A nanobody against a Spo0E family phosphatase

The target was an aspartyl-phosphate phosphatase of the Spo0E family from Paenibacillus, and the binder a nanobody of 116 residues. Structures and outcomes alike came from computation, with nothing measured.

Target sequence: MATHDEELFILQKVEELRLRLKRAVGTIKSLSDERVVKLSQELDSYILQLQKKNYLNRAKANNTKRIAKMTEGS

Starting nanobody, numbered sequentially along the chain: QLQLVESGGGLVQAGGSMRLSCAASGTTGYFIMGWHRQAPGKQRELVAKIVGDFTDEDDSVKGRFTISRDNTKNTVYLQMNSLKVEDTAVYYCAAVDLRSGGQMYWGQGTQVTVSS

In silico complex, binder last:
């Protein structure tokens, strides 16, 4: 339950950041715009957390299928 | 130390098409990529960018220019259609490194000249 709740929080954060990034990208006039750079960096950090958890769950057996099922949704 | 090399520029008649390429010396997956242009006497302006899976073209070229990326070739493209004399400029590929605090890299530029 705690592991599932943590993954749900991370997935929700990833979706929130993707939407914020999409909106910010359409408004920038500089490729190095601080908002877009920061949003992109933050999004990457959460994606890395998901990848790390997926690796650890494969090592624990059986939880990998459940995580993969959750991440295949849009 | 990302190196960017533009190619594909040259002379084209108005109404024509041209594709610019930007070959990167390594993966562009952790970079924000874009195309800028600078016409004589004007400021350099961002005309297209790709951030992760999102692309956006400036309103002045939207519908005519399309940015795309081929990750297998570490190359970013700018497809330019329905070219106008006003599109005449030096076009620069640029990248922003998301993992090094936003370090920016520039190509040397490629000239695009649109004749009437």
């Amino acid at each position: 339950m705690a592991t599932h709740d943590e993954e749900l929080f991370i997935l929700q954060k990833v979706e929130e950041l993707r939407l914020r990034l999409k909106r910010a990208v359409g408004t920038i006039k500089s490729l190095s715009d601080e908002r877009v750079v920061k949003l992109s960096q933050e999004l990457d950090s959460y994606i890395l957390q998901l990848q790390k958890k997926n690796y650890l769950n494969r090592a624990k057996a059986n939880n990998t299928k459940r995580i993969a099922k959750m991440t295949e949704g849009s | 130390q990302l190196q960017l090399v533009e190619s594909g520029g040259g002379l084209v008649q108005a109404g024509g098409s041209m594709r610019l390429s930007c070959a990167a010396s390594g993966t562009t997956g952790y970079f924000i990529m874009g195309w800028h242009r600078q016409a004589p006497g004007k400021q350099r302006e961002l005309v297209a960018k790709i951030v992760g899976d999102f692309t956006d073209e400036d309103d002045s070229v939207k519908g005519r220019f399309t940015i795309s990326r081929d990750n297998t070739k570490n190359t970013v493209y700018l497809q330019m259609n329905s070219l106008k004399v006003e599109d005449t400029a030096v076009y620069y590929c640029a990248a922003v490194d998301l993992r090094s605090g936003g370090q920016m890299y520039w190509g040397q530029g490629t000239q695009v000249t649109v004749s009437s």

The site on the target comprised two helical stretches, one bearing Arg18, Leu21, Lys22 and Val25, the other Val36, Val37, Ser40, Gln41 and Asp44. Between them ran a loop that included Ile28, Lys29, Ser30, Leu31 and Ser32.

At the outset, nanobody Ile32, His36, Leu46, Val96 and Met104 surrounded target Leu31. In CDR2, Lys49, Val51 and Phe54 lay along the first helix, while Leu98 and Arg99 of CDR3 reached the second. Each candidate was made from, and compared with, the best design so far, called the working design.

The first candidate carried K49V, which, per the model, probably impaired recognition of the target. Nanobody Lys49 had rested against target Val25 and Ile28 and hydrogen-bonded to their backbone. The variant could not be placed reliably, but a valine side chain has no donor with which to replace those bonds.

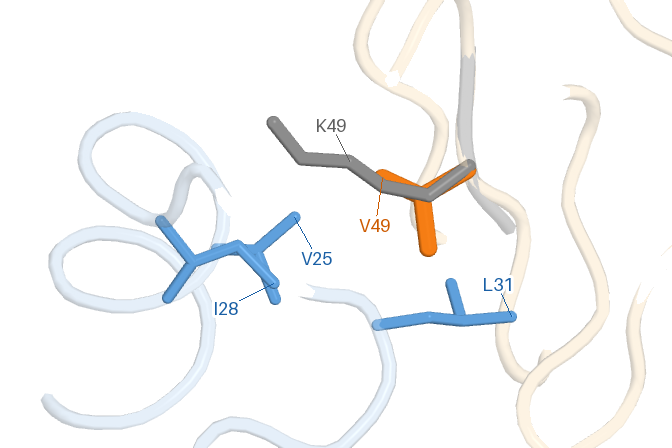
K49V overlaid on the earlier pose near target Val25, Ile28 and Leu31, with the old side chain gray, the new one orange and target residues blue. The close-ups each come from a single predicted structure, whose polar contacts are dashed; only those that persist from model to model count as bonds in the text.

With A94R, recognition was predicted to deteriorate sharply. Ala94, at the base of CDR3, had only grazed target Leu31. No dependable arrangement emerged for the variant, perhaps because a long, charged side chain found no room beside that leucine.

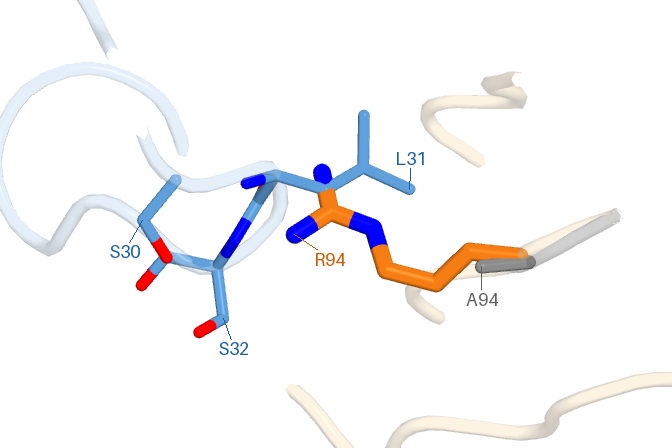
A94R overlaid on the earlier pose, with target Ser30, Leu31 and Ser32.

For the V96H variant, predicted affinity rose. The histidine in CDR3 kept valine's contacts with target Leu31 and Ser32 and added a hydrogen bond to the serine, a plausible source of the gain. Elsewhere, nanobody Asp56 met target Gly26, and nanobody Arg99 lost its salt bridge to target Asp44. His96 entered the working design.

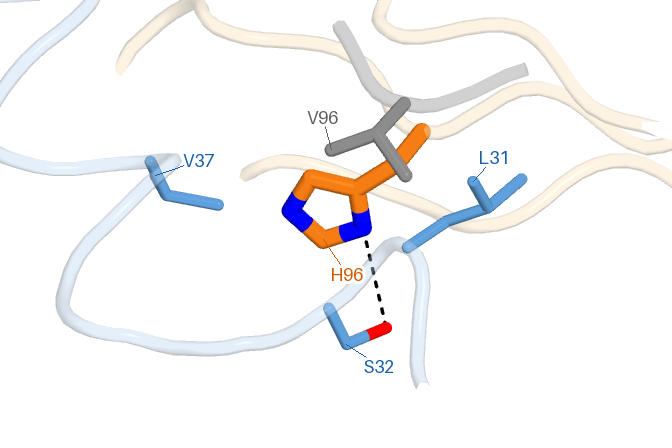
V96H with target Leu31, Ser32 and Val37.

The A94I variant was expected to bind far less avidly than the working design. Alanine's light touch on target Leu31 gave way to an uncertain complex. Since a hydrophobic replacement fared poorly, as the charged one had, size was the likelier difficulty.

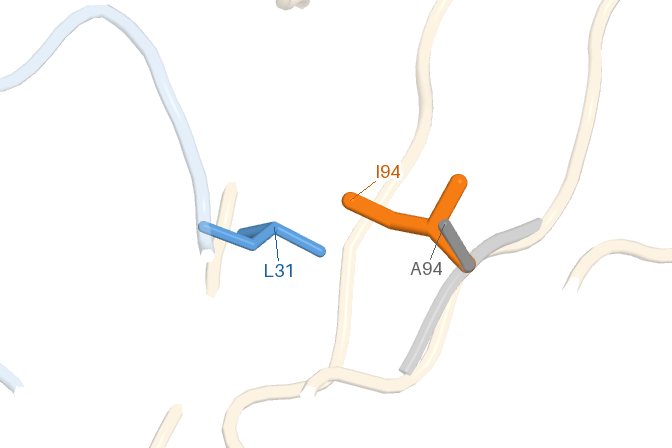
A94I overlaid on the earlier pose, with target Leu31.

D56H, according to the model, probably impaired recognition severely. Nanobody Asp56 had lain against target Gly26 at the end of the first helix. The variant's position was unresolved, though a bulky ring may have fitted poorly so near the target backbone.

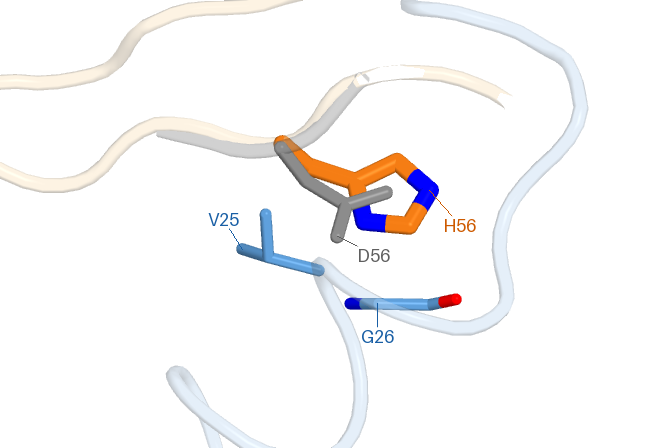
D56H overlaid on the earlier pose, with target Val25 and Gly26.

When V51Y was made, computed recognition deteriorated. Nanobody Val51 had nestled among target Leu21, Val25 and Val36, a hydrophobic patch spanning the helices. Tyrosine yielded no trustworthy placement, and its rigid ring and hydroxyl may have been too much for that patch to accommodate.

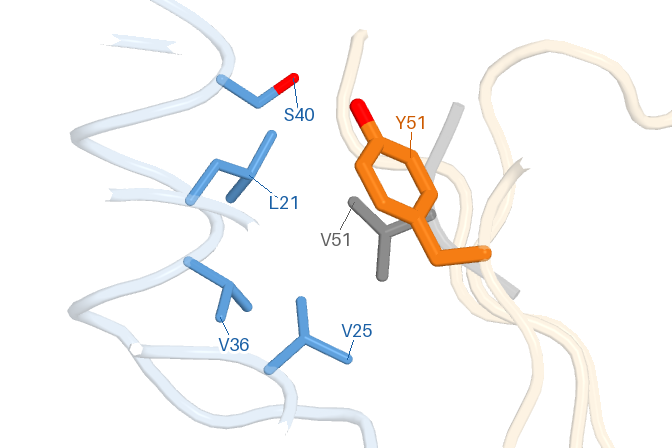
V51Y with target Leu21, Val25, Val36 and Ser40.

For the candidate combining H96M and S100N, predicted affinity fell steeply, and the binding geometry became uncertain. Methionine could not reproduce the hydrogen bond from nanobody His96 to target Ser32, whereas nanobody Ser100 had no consistent contact to lose. That cast suspicion on H96M, but the two mutations were not separated.

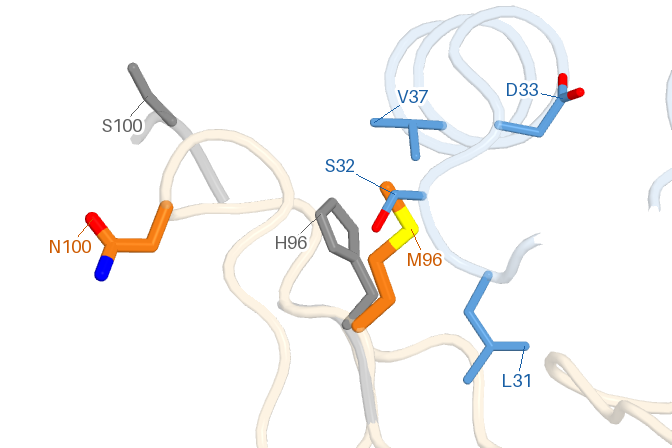
H96M and S100N overlaid on the earlier pose, with target Leu31, Ser32, Asp33 and Val37.

The D58T variant was predicted to bind much less avidly than the working design, in which nanobody Asp58 formed a salt bridge with target Lys29. The model settled on no clear complex. Neutral threonine presumably left the lysine without its counter-charge.

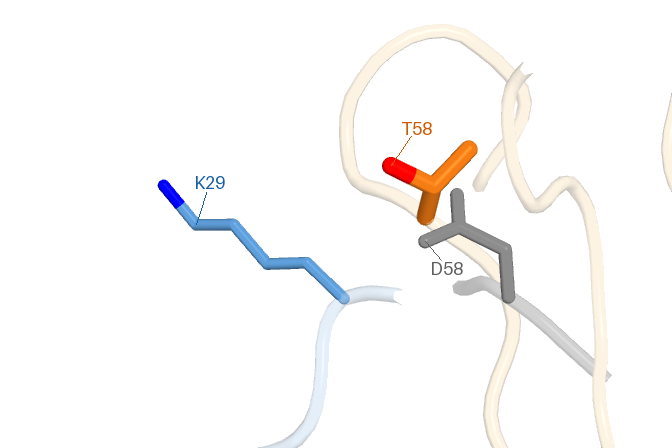
D58T with target Lys29.

Together, I32Y and D56N probably left recognition intact, per the model. Nanobody Tyr32 kept isoleucine's contacts with target Leu31 and Val36 but lost Val37, while nanobody Asn56 touched target Val25 as well as Gly26. Nanobody Tyr30 gained contact with target Ser40 and Asp44, including a hydrogen bond to the serine's backbone, but nanobody Lys49 and Val51 lost some packing. Gains and losses apparently cancelled, and neither mutation was kept.

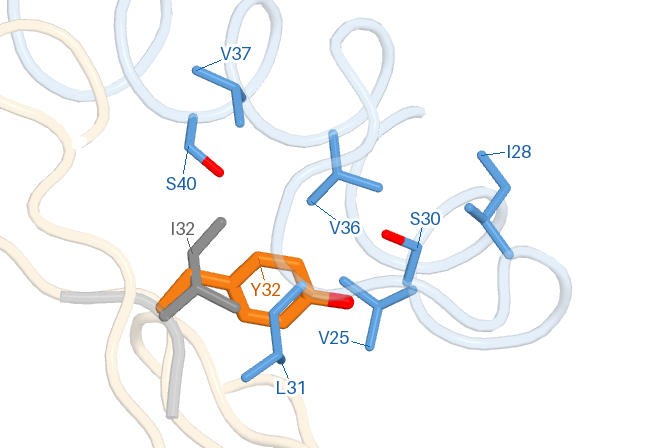
I32Y with nearby target residues, including Leu31, Val36, Val37 and Ser40.

With K49E and R99A, recognition was expected to deteriorate. Glutamate could not donate lysine's hydrogen bonds to the backbone of target Val25 and Ile28, while nanobody Arg99 had by then only brushed target Gln41. The result echoed K49V, although the complex was poorly defined and neither mutation could be blamed alone.

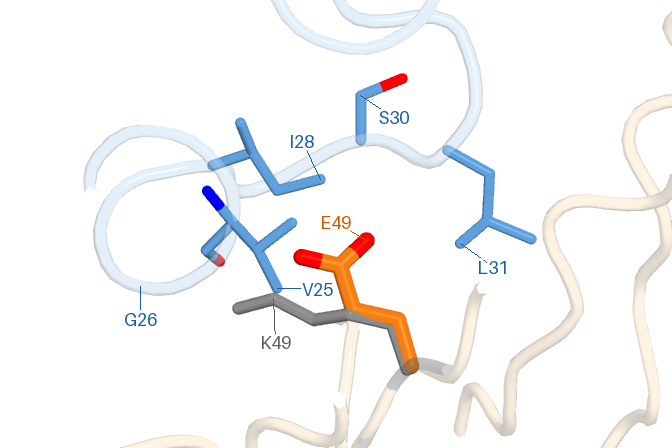
K49E overlaid on the earlier pose, with target residues including Val25, Ile28 and Leu31.

For D56E, modelled affinity dropped far below that of the working design, and no reliable structure emerged. Glutamate preserved the charge beside target Gly26 while adding a methylene group. As histidine had also fared badly, and asparagine had been tolerated alongside I32Y, the position seemed to require a short side chain.

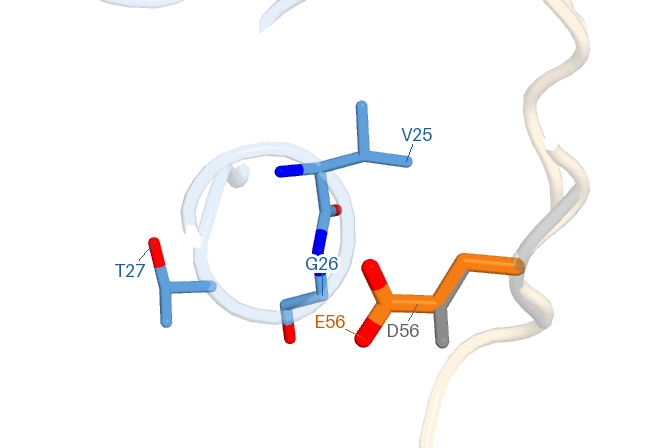
D56E overlaid on the earlier pose, with target Val25, Gly26 and Thr27.

The D58W variant was computed to bind far less avidly than the working design and could not be positioned with assurance. Tryptophan and threonine differ greatly in size, yet both removed the carboxylate that paired with target Lys29, suggesting lost charge as the common cause.

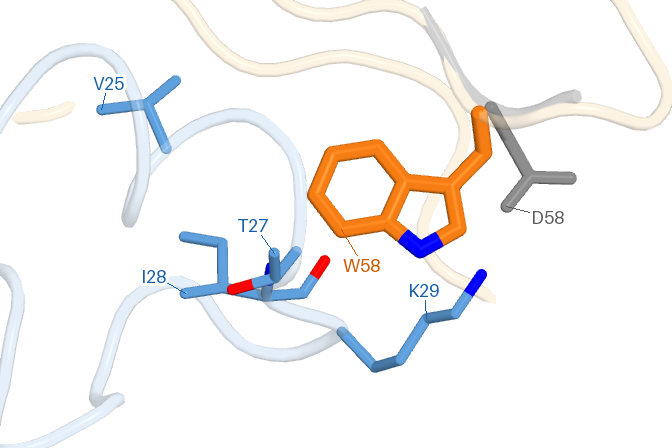
D58W overlaid on the earlier pose, with target Val25, Thr27, Ile28 and Lys29.

The next candidate joined I32H and G52R, which, per the model, probably enhanced recognition greatly. Nanobody His32 retained contact with target Leu31, Val36 and Val37 and added a hydrogen bond to target Ser40. Where glycine had made no lasting contact, nanobody Arg52 stretched across target Leu21 and Leu43 to form a salt bridge with Asp44, despite the like charge of target Arg18 nearby.

Target Lys29 also changed salt-bridge partners, from nanobody Asp58 to Asp56. Both new side chains combined packing with a polar interaction, which plausibly suited this mixed surface, but their shares of the gain were unknown. Both were carried forward.

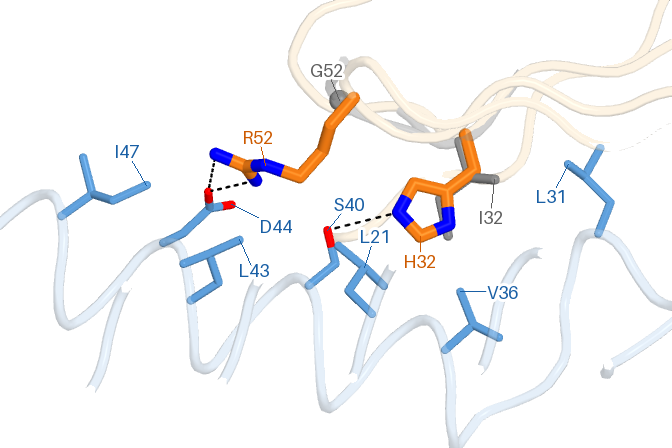
I32H and G52R with target residues including Leu21, Leu31, Ser40, Leu43 and Asp44.

Once F54E was introduced, predicted recognition deteriorated severely. The ring of nanobody Phe54 had covered target Arg18, Leu21, Lys22 and Val25. Glutamate reached only Lys22 and Val25, and a salt bridge between nanobody Asp53 and target Arg18 disappeared too. Although the basic residues might seem to invite an acid, their aliphatic stems and hydrophobic neighbours apparently made a better seat for a ring.

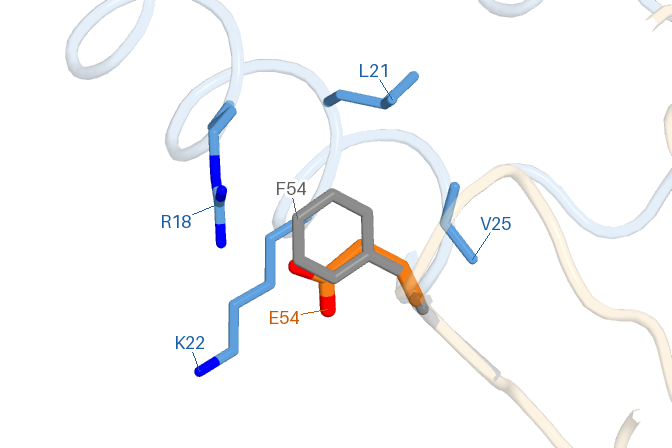
F54E with target Arg18, Leu21, Lys22 and Val25.

For V51L, computed affinity rose, and the mutation joined the working design. Leucine lay against target Leu21 and Val25, but valine's contact with target Val36 was lost, as was that of nanobody His32. The contacts therefore did not explain the gain. A modestly larger aliphatic group may have fitted where tyrosine had not.

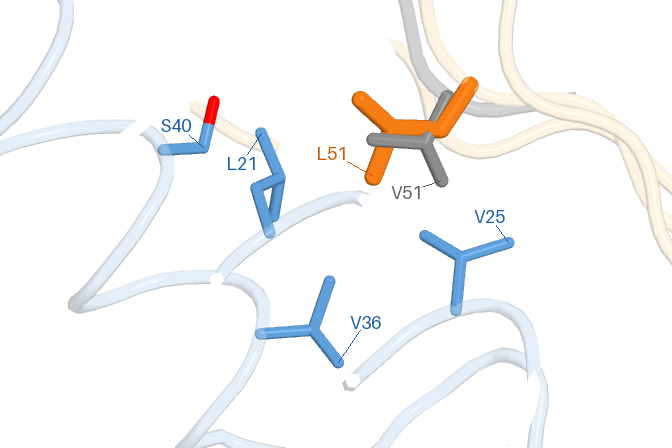
V51L with target Leu21, Val25, Val36 and Ser40.

The H32M variant was expected to bind less avidly than the working design. Nanobody His32 by now touched target Leu31 and hydrogen-bonded to its backbone. Methionine spread over target Val25, Leu31 and Val36, and nanobody His96 took up a bond to the Leu31 backbone, but nanobody Leu46 and Lys49 lost contact with target Lys29 and Ser30, respectively. Broader hydrophobic contact seemingly did not repay the altered grip on the loop.

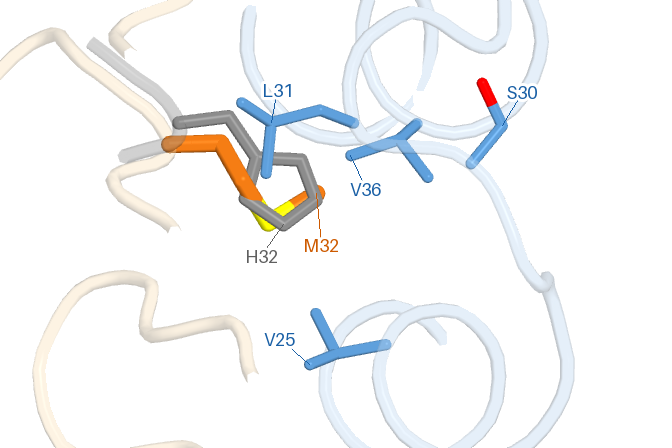
H32M with target Val25, Ser30, Leu31 and Val36.

G34T, in the model's estimate, probably impaired recognition greatly. Gly34 of CDR1 had been just within reach of target Leu31, and the variant gave no well-defined complex. As at nanobody position 94, added bulk may have taken space that the leucine needed.

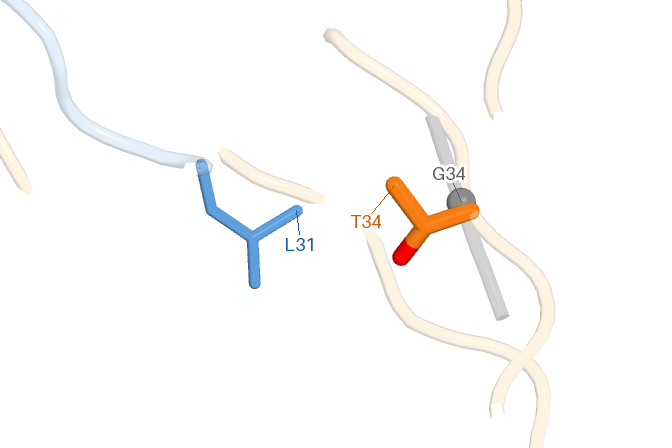
G34T overlaid on the earlier pose, with target Leu31.

With K49R, recognition was predicted to worsen sharply. Arginine preserved the hydrogen bonds to the backbone of target Val25 and Ile28, but the nanobody shifted, its Leu46 leaving target Ser30 and its Asp56 leaving target Gly26. Charge and hydrogen bonding thus appeared insufficient without lysine's slimmer shape.

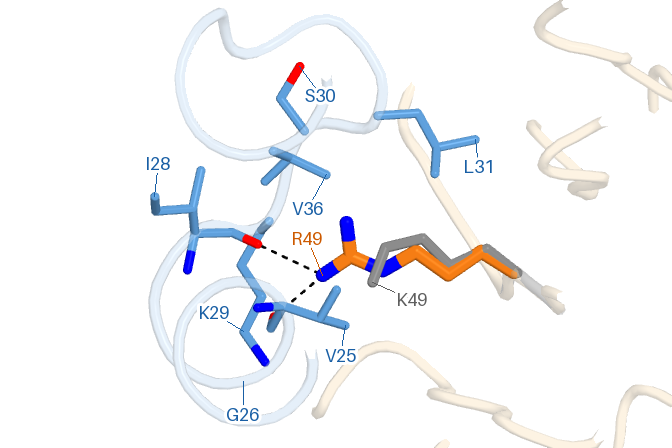
K49R, with the earlier nanobody overlaid on the new pose, near target Val25, Gly26, Ile28, Ser30 and Leu31.

For the reversion H96V, modelled affinity fell. Both side chains contacted target Leu31 and Ser32, and histidine's earlier hydrogen bond was no longer evident, so that bond could not wholly explain its advantage. With valine, nanobody Arg52 gained a hydrogen bond to target Ser40, but nanobody Leu46, Arg99 and Met104 lost interactions with target Ser30, Gln41 and Ser32, respectively. Histidine may have helped to seat its neighbours.

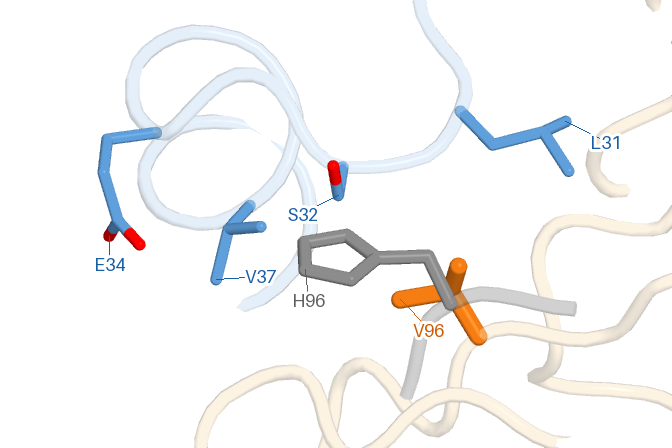
H96V with target Leu31, Ser32, Glu34 and Val37.

The best design overall carried I32H, V51L, G52R and V96H. It was predicted to bind far better than the starting nanobody, and its interface was modelled with confidence.

Final sequence: QLQLVESGGGLVQAGGSMRLSCAASGTTGYFHMGWHRQAPGKQRELVAKILRDFTDEDDSVKGRFTISRDNTKNTVYLQMNSLKVEDTAVYYCAAHDLRSGGQMYWGQGTQVTVSS

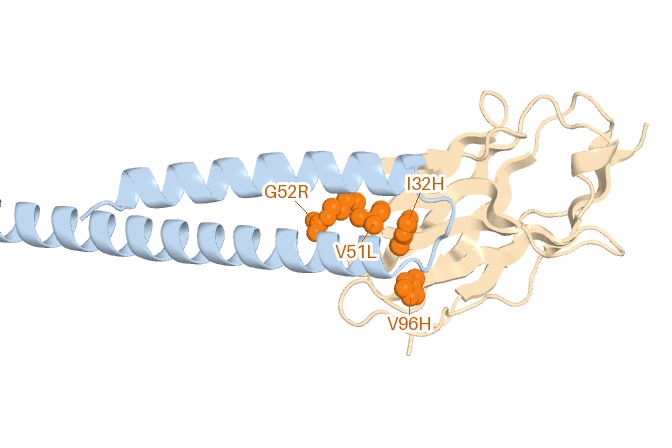
The final complex, with the target pale blue, the nanobody pale orange and the side chains changed by I32H, V51L, G52R and V96H as orange spheres.

The predictions favored a binder that enclosed target Leu31 without crowding it. Nanobody His32, His36, Lys49, His96 and Met104 formed the enclosure, while the small Gly34 and Ala94 apparently left the necessary room. Histidine was preferred to methionine at position 32 and to valine at 96. Lys49, which bonded to the target backbone, fared better than any replacement tried.

Along the helices, the predictions favored a medium-sized aliphatic residue at nanobody position 51 and an aromatic ring at 54, both against target Leu21 and Val25. Complementary charges bordered this patch: nanobody Arg52, introduced together with His32, faced target Asp44, nanobody Asp53 faced target Arg18, and nanobody Asp56 or Asp58 faced target Lys29. The changes to avoid in the binder were added bulk at 34 and 94, a larger side chain at 56, tyrosine at 51, an acid in place of Phe54, and the loss of Asp58 or Lys49, even when the lysine gave way to a residue of the same charge.